# Side-chain edits in a minibinder against a bacterial thioesterase

The target was a bacterial thioesterase.

Target sequence: MDLAATLTFTVTDDDTAVAVGSGSLPVLGTPRLLAWCEAATCAAIDPTLADGSTSVGTRIQFEHLAASPVGAEVEVTATASYADGRLVRFVVAARHGHGGKVVASGEVTRVVVDAERFLGRL

Starting binder sequence: QYVSLDDLQAALERFRRSGSRADFEAFAAANSRFFRQLYRAHRRAARLQGGGFPLLDDRDQEAFDRYFDQGMRLNKEAFRLFQARRRQ

Structure prediction before any mutation:
Amino acid sequence: MDLAATLTFTVTDDDTAVAVGSGSLPVLGTPRLLAWCEAATCAAIDPTLADGSTSVGTRIQFEHLAASPVGAEVEVTATASYADGRLVRFVVAARHGHGGKVVASGEVTRVVVDAERFLGRL
Amino acid sequence: QYVSLDDLQAALERFRRSGSRADFEAFAAANSRFFRQLYRAHRRAARLQGGGFPLLDDRDQEAFDRYFDQGMRLNKEAFRLFQARRRQ
């Protein structure tokens, strides 16, 4: 078992740059795509966590390489590339369909934390 | 510093042989730089093609996807070996 996950999304009108406030065009917004990539990192790491633990994103490097119109199917993958203690780094990628063109990629670092303690120290 | 696929393969082989954390960390750093180089090359190629949003023509896109897939394959192998050795 590797520390990885794949999720698939279809771009809706609610996911566009104009809808999420990150631009004026009716194409998948960069913040929404990044959120999908983070969801994949959560899907990858969550099965490994003890009860009461979660993870938080801390460092992100992200390249949005191509536009995705409403109706496009976007496959998002997260694959662990490094781990040290509570820190896990993922390479994330998005493609139009399985094996399709890479339309985004980056690195997302997650840190495992105790949920109650994390929230209690805000 | 440019990192080729051959450089990544060599770094993976050093880690495979030694099993050391230092060699794994060297591979991980090289792999991260390889991807950043690839993204930079993408941006440059797209800009030279005169489009709006950084789009590549089909040939350049196929090359990008091929290098990306190869880098990911090496990443998966390295992390799998790292995980297996942590359990020993």
């Amino acid at each position: 078992m590797d520390l990885a996950a794949t999720l698939t999304f279809t771009v809706t009108d609610d996911d566009t740059a104009v809808a999420v406030g990150s631009g004026s065009l009716p194409v998948l917004g960069t913040p929404r795509l990044l959120a999908w990539c983070e969801a994949a990192t959560c899907a990858a790491i969550d099965p490994t966590l003890a009860d009461g633990s979660t993870s938080v994103g801390t460092r992100i490097q992200f390249e949005h390489l191509a536009a995705s119109p409403v109706g496009a199917e976007v496959e998002v993958t997260a694959t662990a590339s490094y781990a040290d203690g509570r820190l896990v780094r993922f390479v994330v990628a998005a493609r139009h369909g399985h094996g399709g063109k890479v339309v985004a990629s980056g690195e997302v670092t997650r840190v495992v934390v105790d949920a109650e303690r994390f929230l209690g120290r805000l | 510093q440019y990192v080729s696929l051959d450089d990544l393969q060599a770094a993976l082989e050093r880690f495979r042989r030694s099993g050391s954390r230092a060699d794994f960390e060297a591979f991980a750093a090289a792999n991260s730089r390889f991807f950043r180089q690839l993204y930079r090359a993408h941006r440059r190629a797209a800009r030279l093609q005169g489009g709006g949003f950084p789009l590549l023509d089909d040939r350049d896109q196929e090359a990008f996807d091929r290098y990306f897939d190869q880098g990911m394959r090496l990443n998966k192998e390295a992390f799998r070996l790292f995980q297996a050795r942590r359990r020993q």

All structures and effects described here were predicted by computation, and none was measured experimentally.

## Helix contacts around target Tyr82 and the neighbouring strands

The first variant, Arg21Phe, was predicted to strengthen binding. In helix 2 of the binder, Arg21 had formed a salt bridge with target Asp84 and a hydrogen bond to the backbone of target Ala83. Phenylalanine instead lay against target Tyr82 and Asp84, suggesting that a ring covering this surface was worth more than the polar links. This variant became the baseline.

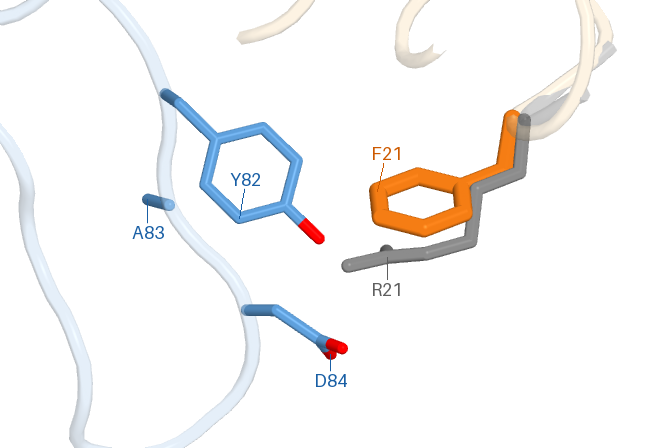
Arg21Phe, with the old side chain in gray, the new one in orange, and target Tyr82, Ala83 and Asp84 in blue. In every panel, a dashed line is a polar contact in that particular model; some don't hold up in repeat predictions, and the text doesn't count them.

Phe21Leu/Glu25His/Arg43Met/Phe68Leu was expected to be a much weaker binder. In the baseline, Phe21 and Glu25 met target Tyr82, Arg43 paired with target Glu63, and Phe68 in helix 3 covered target Ala93, Val102 and Ser105. The variant could not be placed reliably on the target, leaving the responsible edit unknown.

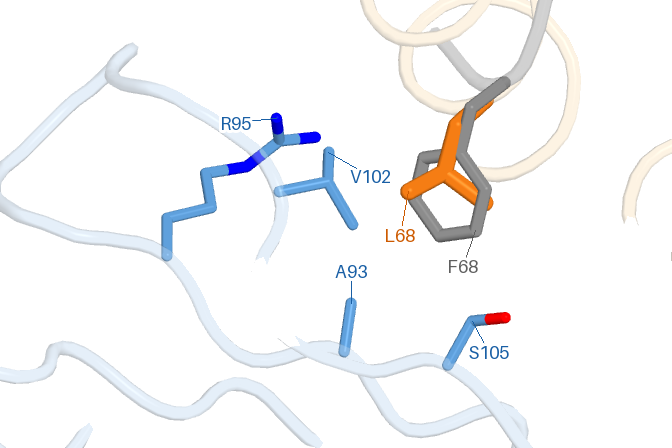
Phe68Leu beside target Ala93, Arg95, Val102 and Ser105.

Phe21His/Glu25Phe/Phe53Thr/Asn75Gln was predicted to weaken binding greatly. Besides altering two partners of target Tyr82, it removed the loop ring that rested on target His64 and Leu65, and lengthened binder Asn75, which had hydrogen-bonded to the backbone of target Ala80. No dependable arrangement emerged from which to read new contacts.

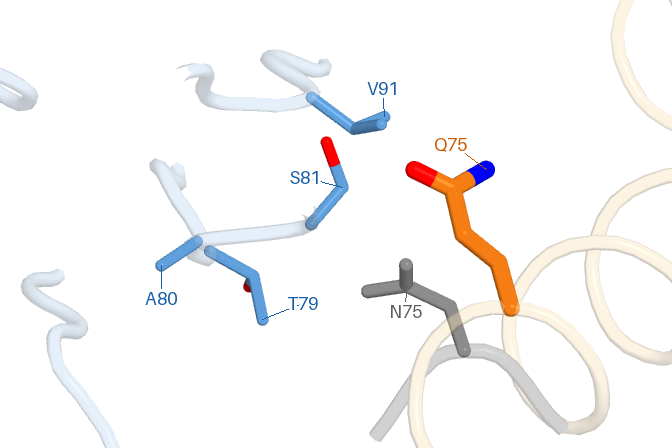
Asn75Gln with target Thr79, Ala80, Ser81 and Val91.

The pair Glu25Lys/Phe35Val was expected to hurt considerably. Lysine removed a negative charge near target Asp84 and still touched target Tyr82, but lost the hydrogen bond to it. Further along helix 2, valine failed to maintain the contact of Phe35 with target Val91. Either loss may have outweighed the relief of charge repulsion.

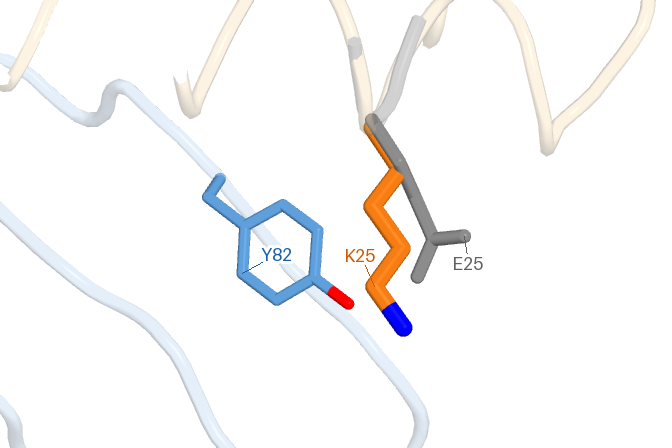
Glu25Lys next to target Tyr82.

With Tyr39Phe/Phe82Asp, the design was expected to be a weaker binder. Phe39 stayed against target Glu63 and Ser105 but lacked the hydroxyl that had bonded to the serine. Asp82, in helix 3, gave up a nonpolar contact with target Ala83. A new hydrogen bond from binder Arg86 to that alanine's backbone apparently did not compensate.

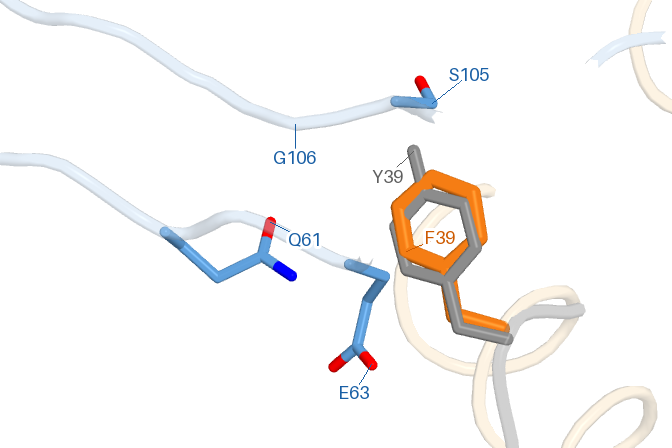
Tyr39Phe among target Gln61, Glu63, Ser105 and Gly106.

## Helix 3 across the target sheet

Glu25Ile/Phe68Gln was predicted to weaken binding severely. Isoleucine could not reproduce the hydrogen bond from Glu25 to target Tyr82, and glutamine put a polar amide where a ring had covered target Ala93 and Val102. Both were plausible costs, although the modelled complex was too uncertain to confirm either.

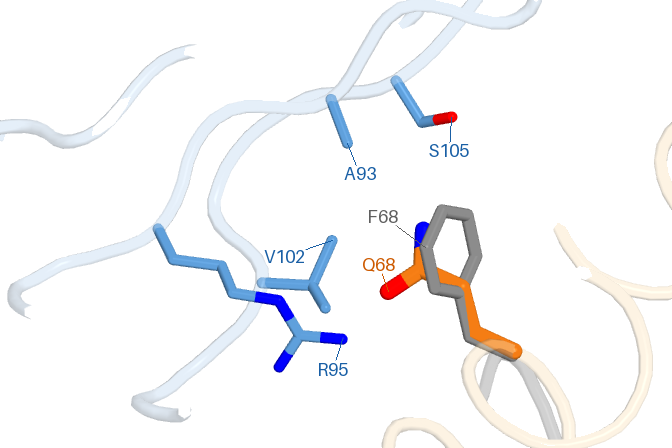
Phe68Gln, laid onto the earlier design's pose, with target Ala93, Arg95, Val102 and Ser105.

Met72Ile/Asn75His was expected to be a far weaker binder. Met72 had spanned target Thr79 and Val91, whereas the shorter, branched isoleucine only grazed the valine. His75 traded the hydrogen bond to the backbone of target Ala80 for one to target Thr79. Binder Phe21 and Glu25 also lost some packing, so the disturbance may have spread to helix 2.

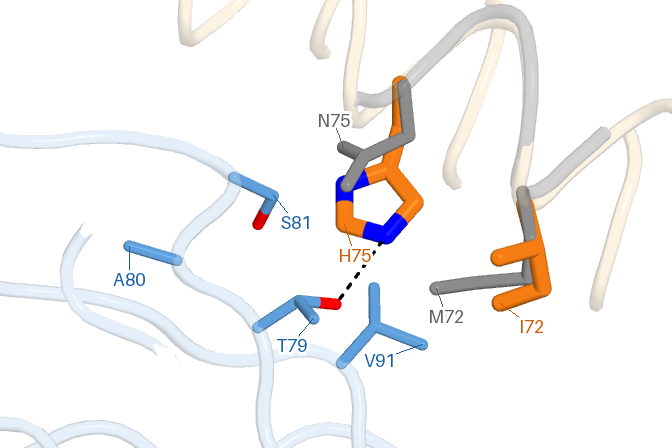
Met72Ile/Asn75His facing target Thr79, Ala80, Ser81 and Val91.

The combination Phe53Arg/Phe68Trp/Asn75Arg/Lys76Leu was expected to hurt badly. Trp68 added a hydrogen bond to target Ser105, Arg75 left target Ala80 and Ser81 for a salt bridge with Glu107, and Leu76 remained on target Thr79. However, Arg53 had no stable partner, Phe21 lost its contacts, and Glu25 lost its hydrogen bond to target Tyr82. The new polar links seemed a poor exchange.

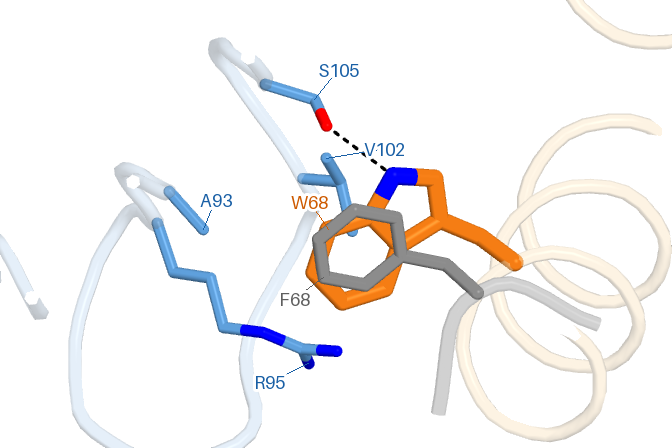
Phe68Trp near target Ala93, Arg95, Val102 and Ser105.

## Helix 2 and the loop, from target Leu65 to Tyr82

Tyr39Arg/Pro54Gly was expected to be a stronger binder. Arg39 preserved the tyrosine's contacts with target Glu63 and Ser105, including the hydrogen bond, and brought positive charge near the glutamate. In the loop, Pro54 had rested against target Leu65 and Ala66. Glycine, which has the amide hydrogen that proline lacks, formed a backbone-to-backbone hydrogen bond with Leu65, while binder Phe53 reached target Ala67. A better-seated loop was thus a plausible explanation, though neither edit was tested alone. Both entered the baseline.

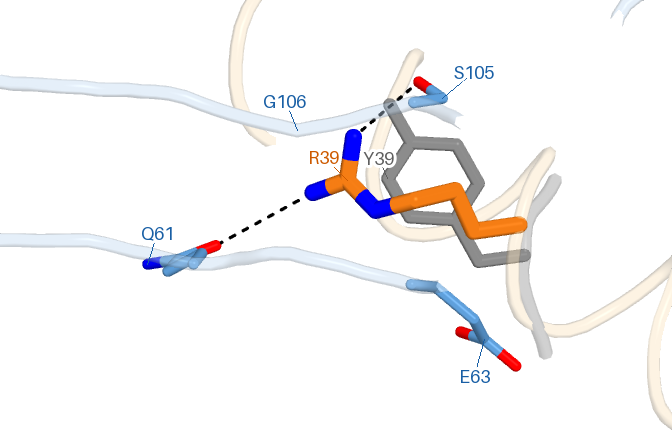
Tyr39Arg with target Gln61, Glu63, Ser105 and Gly106.

Arg39Thr/Gly54Ser was predicted to leave binding essentially unchanged. Threonine touched target Glu63 and Leu65 without bonding to Ser105. Ser54 kept the backbone link to target Leu65, touched Ala66 and hydrogen-bonded to the backbone of Ala67. The loop therefore appeared to accept another small residue, but the baseline was retained.

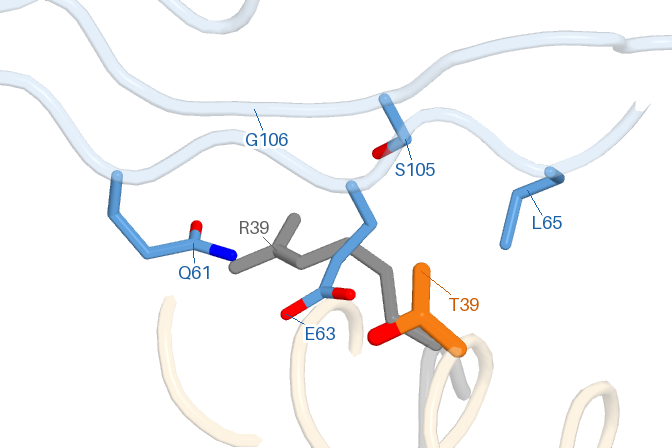
Arg39Thr beside target Gln61, Glu63, Leu65, Ser105 and Gly106.

Together, Phe24Leu/Glu25Val were predicted to weaken binding sharply. Leu24 still met target Tyr82, though without an aromatic ring, while Val25 lost both the packing and the hydrogen bond there. Binder Met72 and Phe82 also parted from target Thr79 and Ala83, respectively. The result suggested that the group surrounding this tyrosine helped to position the whole binder.

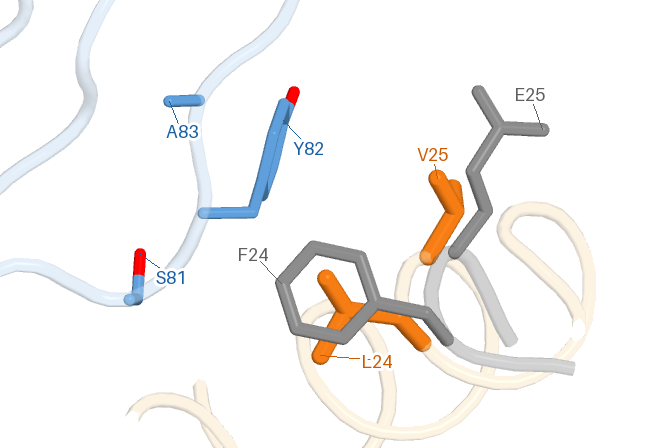
Phe24Leu/Glu25Val alongside target Ser81, Tyr82 and Ala83.

Arg39Thr/Gln61Trp was expected to make little difference and was not adopted. Thr39 kept only its contact with target Glu63. In helix 3, Trp61 retained the glutamine's contact with target Lys101 and extended to target Leu65 and Ala66. The edits may have offset each other, or each may have mattered little.

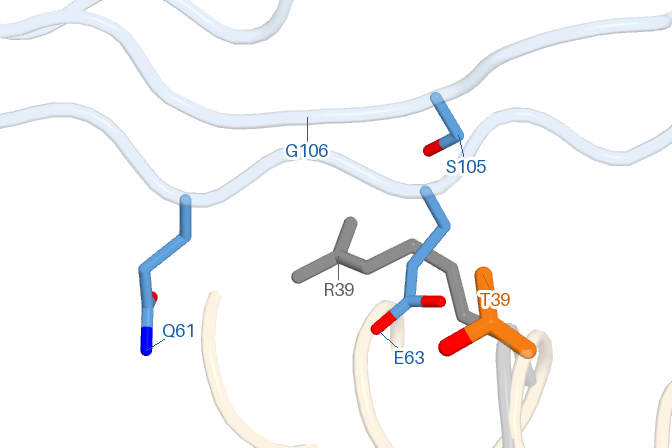
Arg39Thr shown with target Gln61, Glu63, Ser105 and Gly106.

## The sheet around target Val91 and its margins

Phe35Met/Gly54Tyr/Phe68Ile/Gln83Met was predicted to weaken binding. Met35 only brushed target Val91, and Ile68 held target Val102 but lost Ala93. Tyr54 and Met83 gave up hydrogen bonds to the backbones of target Leu65 and Met1, respectively. Thinner coverage of the sheet and a looser loop could both have contributed.

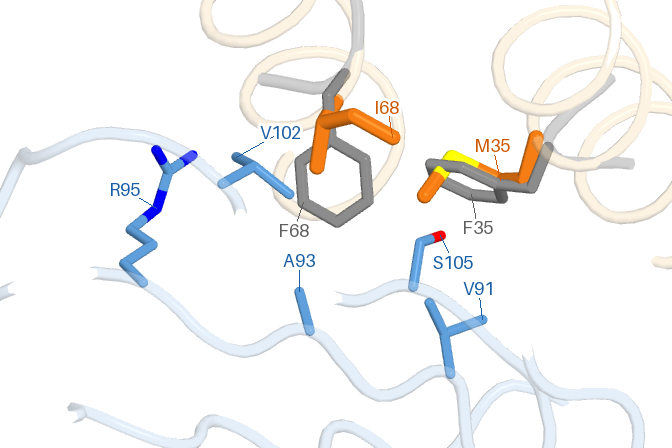
Phe35Met/Phe68Ile with target Val91, Ala93, Arg95, Val102 and Ser105.

The Phe35Val/Gln83Tyr variant was expected to be a much weaker binder. Val35 again fell short of target Val91, Tyr83 lay against target Met1 in place of a hydrogen bond, and binder Glu25 lost its packing with target Tyr82. Both variants containing Phe35Val thus fared poorly, hinting at a need for a large side chain without isolating it.

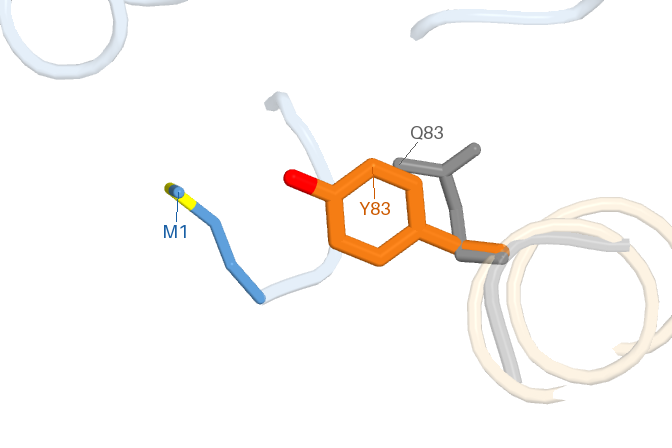
Gln83Tyr next to target Met1.

Asn31Leu/His42Tyr/Arg43Leu/Leu55Asp was expected to help. Leu43 replaced the salt bridge to target Glu63 with packing against Glu63 and Leu65, and Tyr42 offered that leucine a larger ring than histidine had. Leu31 gained a marginal contact with target Ser81, while loop position 55 had no lasting contact before or after. Binder Gln61 gained a hydrogen bond to the backbone of target Val102, although Arg39 and Asn75 lost theirs to target Ser105 and Ala80. Fuller burial of target Leu65 may have explained the gain, and all four edits joined the baseline.

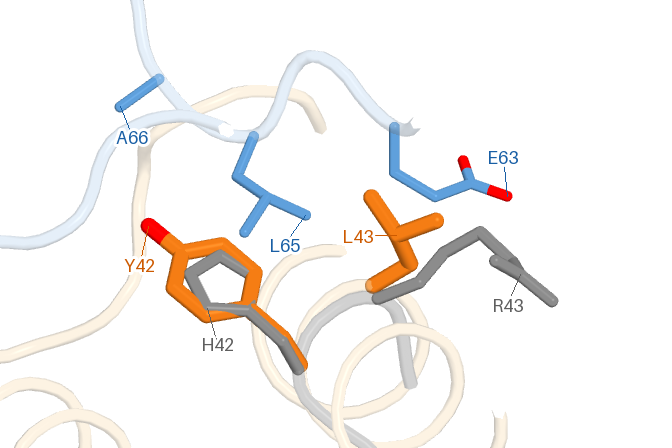
His42Tyr/Arg43Leu beside target Glu63, Leu65 and Ala66.

Phe21Asn/Phe24Glu/Leu31Pro/Arg36Met was predicted to weaken binding greatly. Asn21 lost hold of target Tyr82 and Asp84, Glu24 scarcely reached the tyrosine, and binder Glu25 detached from it. Met36, like the arginine before it, only skimmed target Gln61. Pro31 touched target Ser81 but may have distorted helix 2. Binder Arg39 and Asn75 recovered their earlier hydrogen bonds, apparently too little to offset these changes.

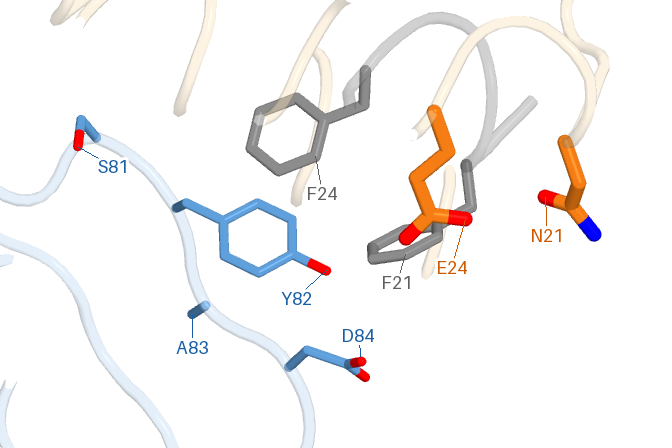
Phe21Asn/Phe24Glu facing target Ser81, Tyr82, Ala83 and Asp84.

## The interface as a whole

The best design carried Arg21Phe/Asn31Leu/Tyr39Arg/His42Tyr/Arg43Leu/Pro54Gly/Leu55Asp. Its interface was modelled with confidence, and it was expected to be a far stronger binder than the starting design.

Final binder sequence: QYVSLDDLQAALERFRRSGSFADFEAFAAALSRFFRQLRRAYLRAARLQGGGFGDLDDRDQEAFDRYFDQGMRLNKEAFRLFQARRRQ

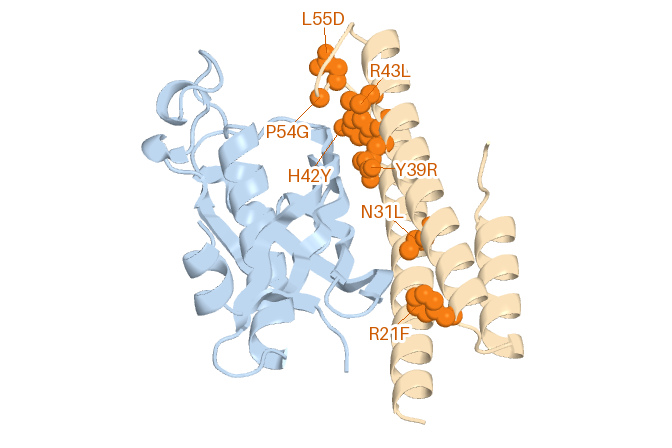
The final complex, with the target in pale blue, the binder in pale orange, and side chains that differ from the start as orange spheres.

The predictions favored broad nonpolar coverage of the target's strands. Around target Tyr82, this meant aromatic rings at binder positions 21 and 24, accompanied by a hydrogen-bonding Glu25. Across the sheet, it meant large hydrophobic side chains: Phe35 and Met72 on target Val91, Phe68 on target Ala93 and Val102, and Phe82 on target Ala83. Binder Phe64, Phe79 and the salt bridge from Asp69 to target Arg95 persisted but were never varied.

Near target Leu65, the predictions favored binder Tyr42, Leu43 and Phe53, with a small residue at position 54, glycine or serine, that allowed backbone pairing. Binder positions 39 and 61 appeared more tolerant.

They disfavored variants that shrank the interface phenylalanines or made them polar, replaced Glu25, or enlarged Asn75, although only Arg21Phe was examined alone. On this target, an added hydrogen bond or salt bridge was generally not predicted to repay the loss of aromatic packing.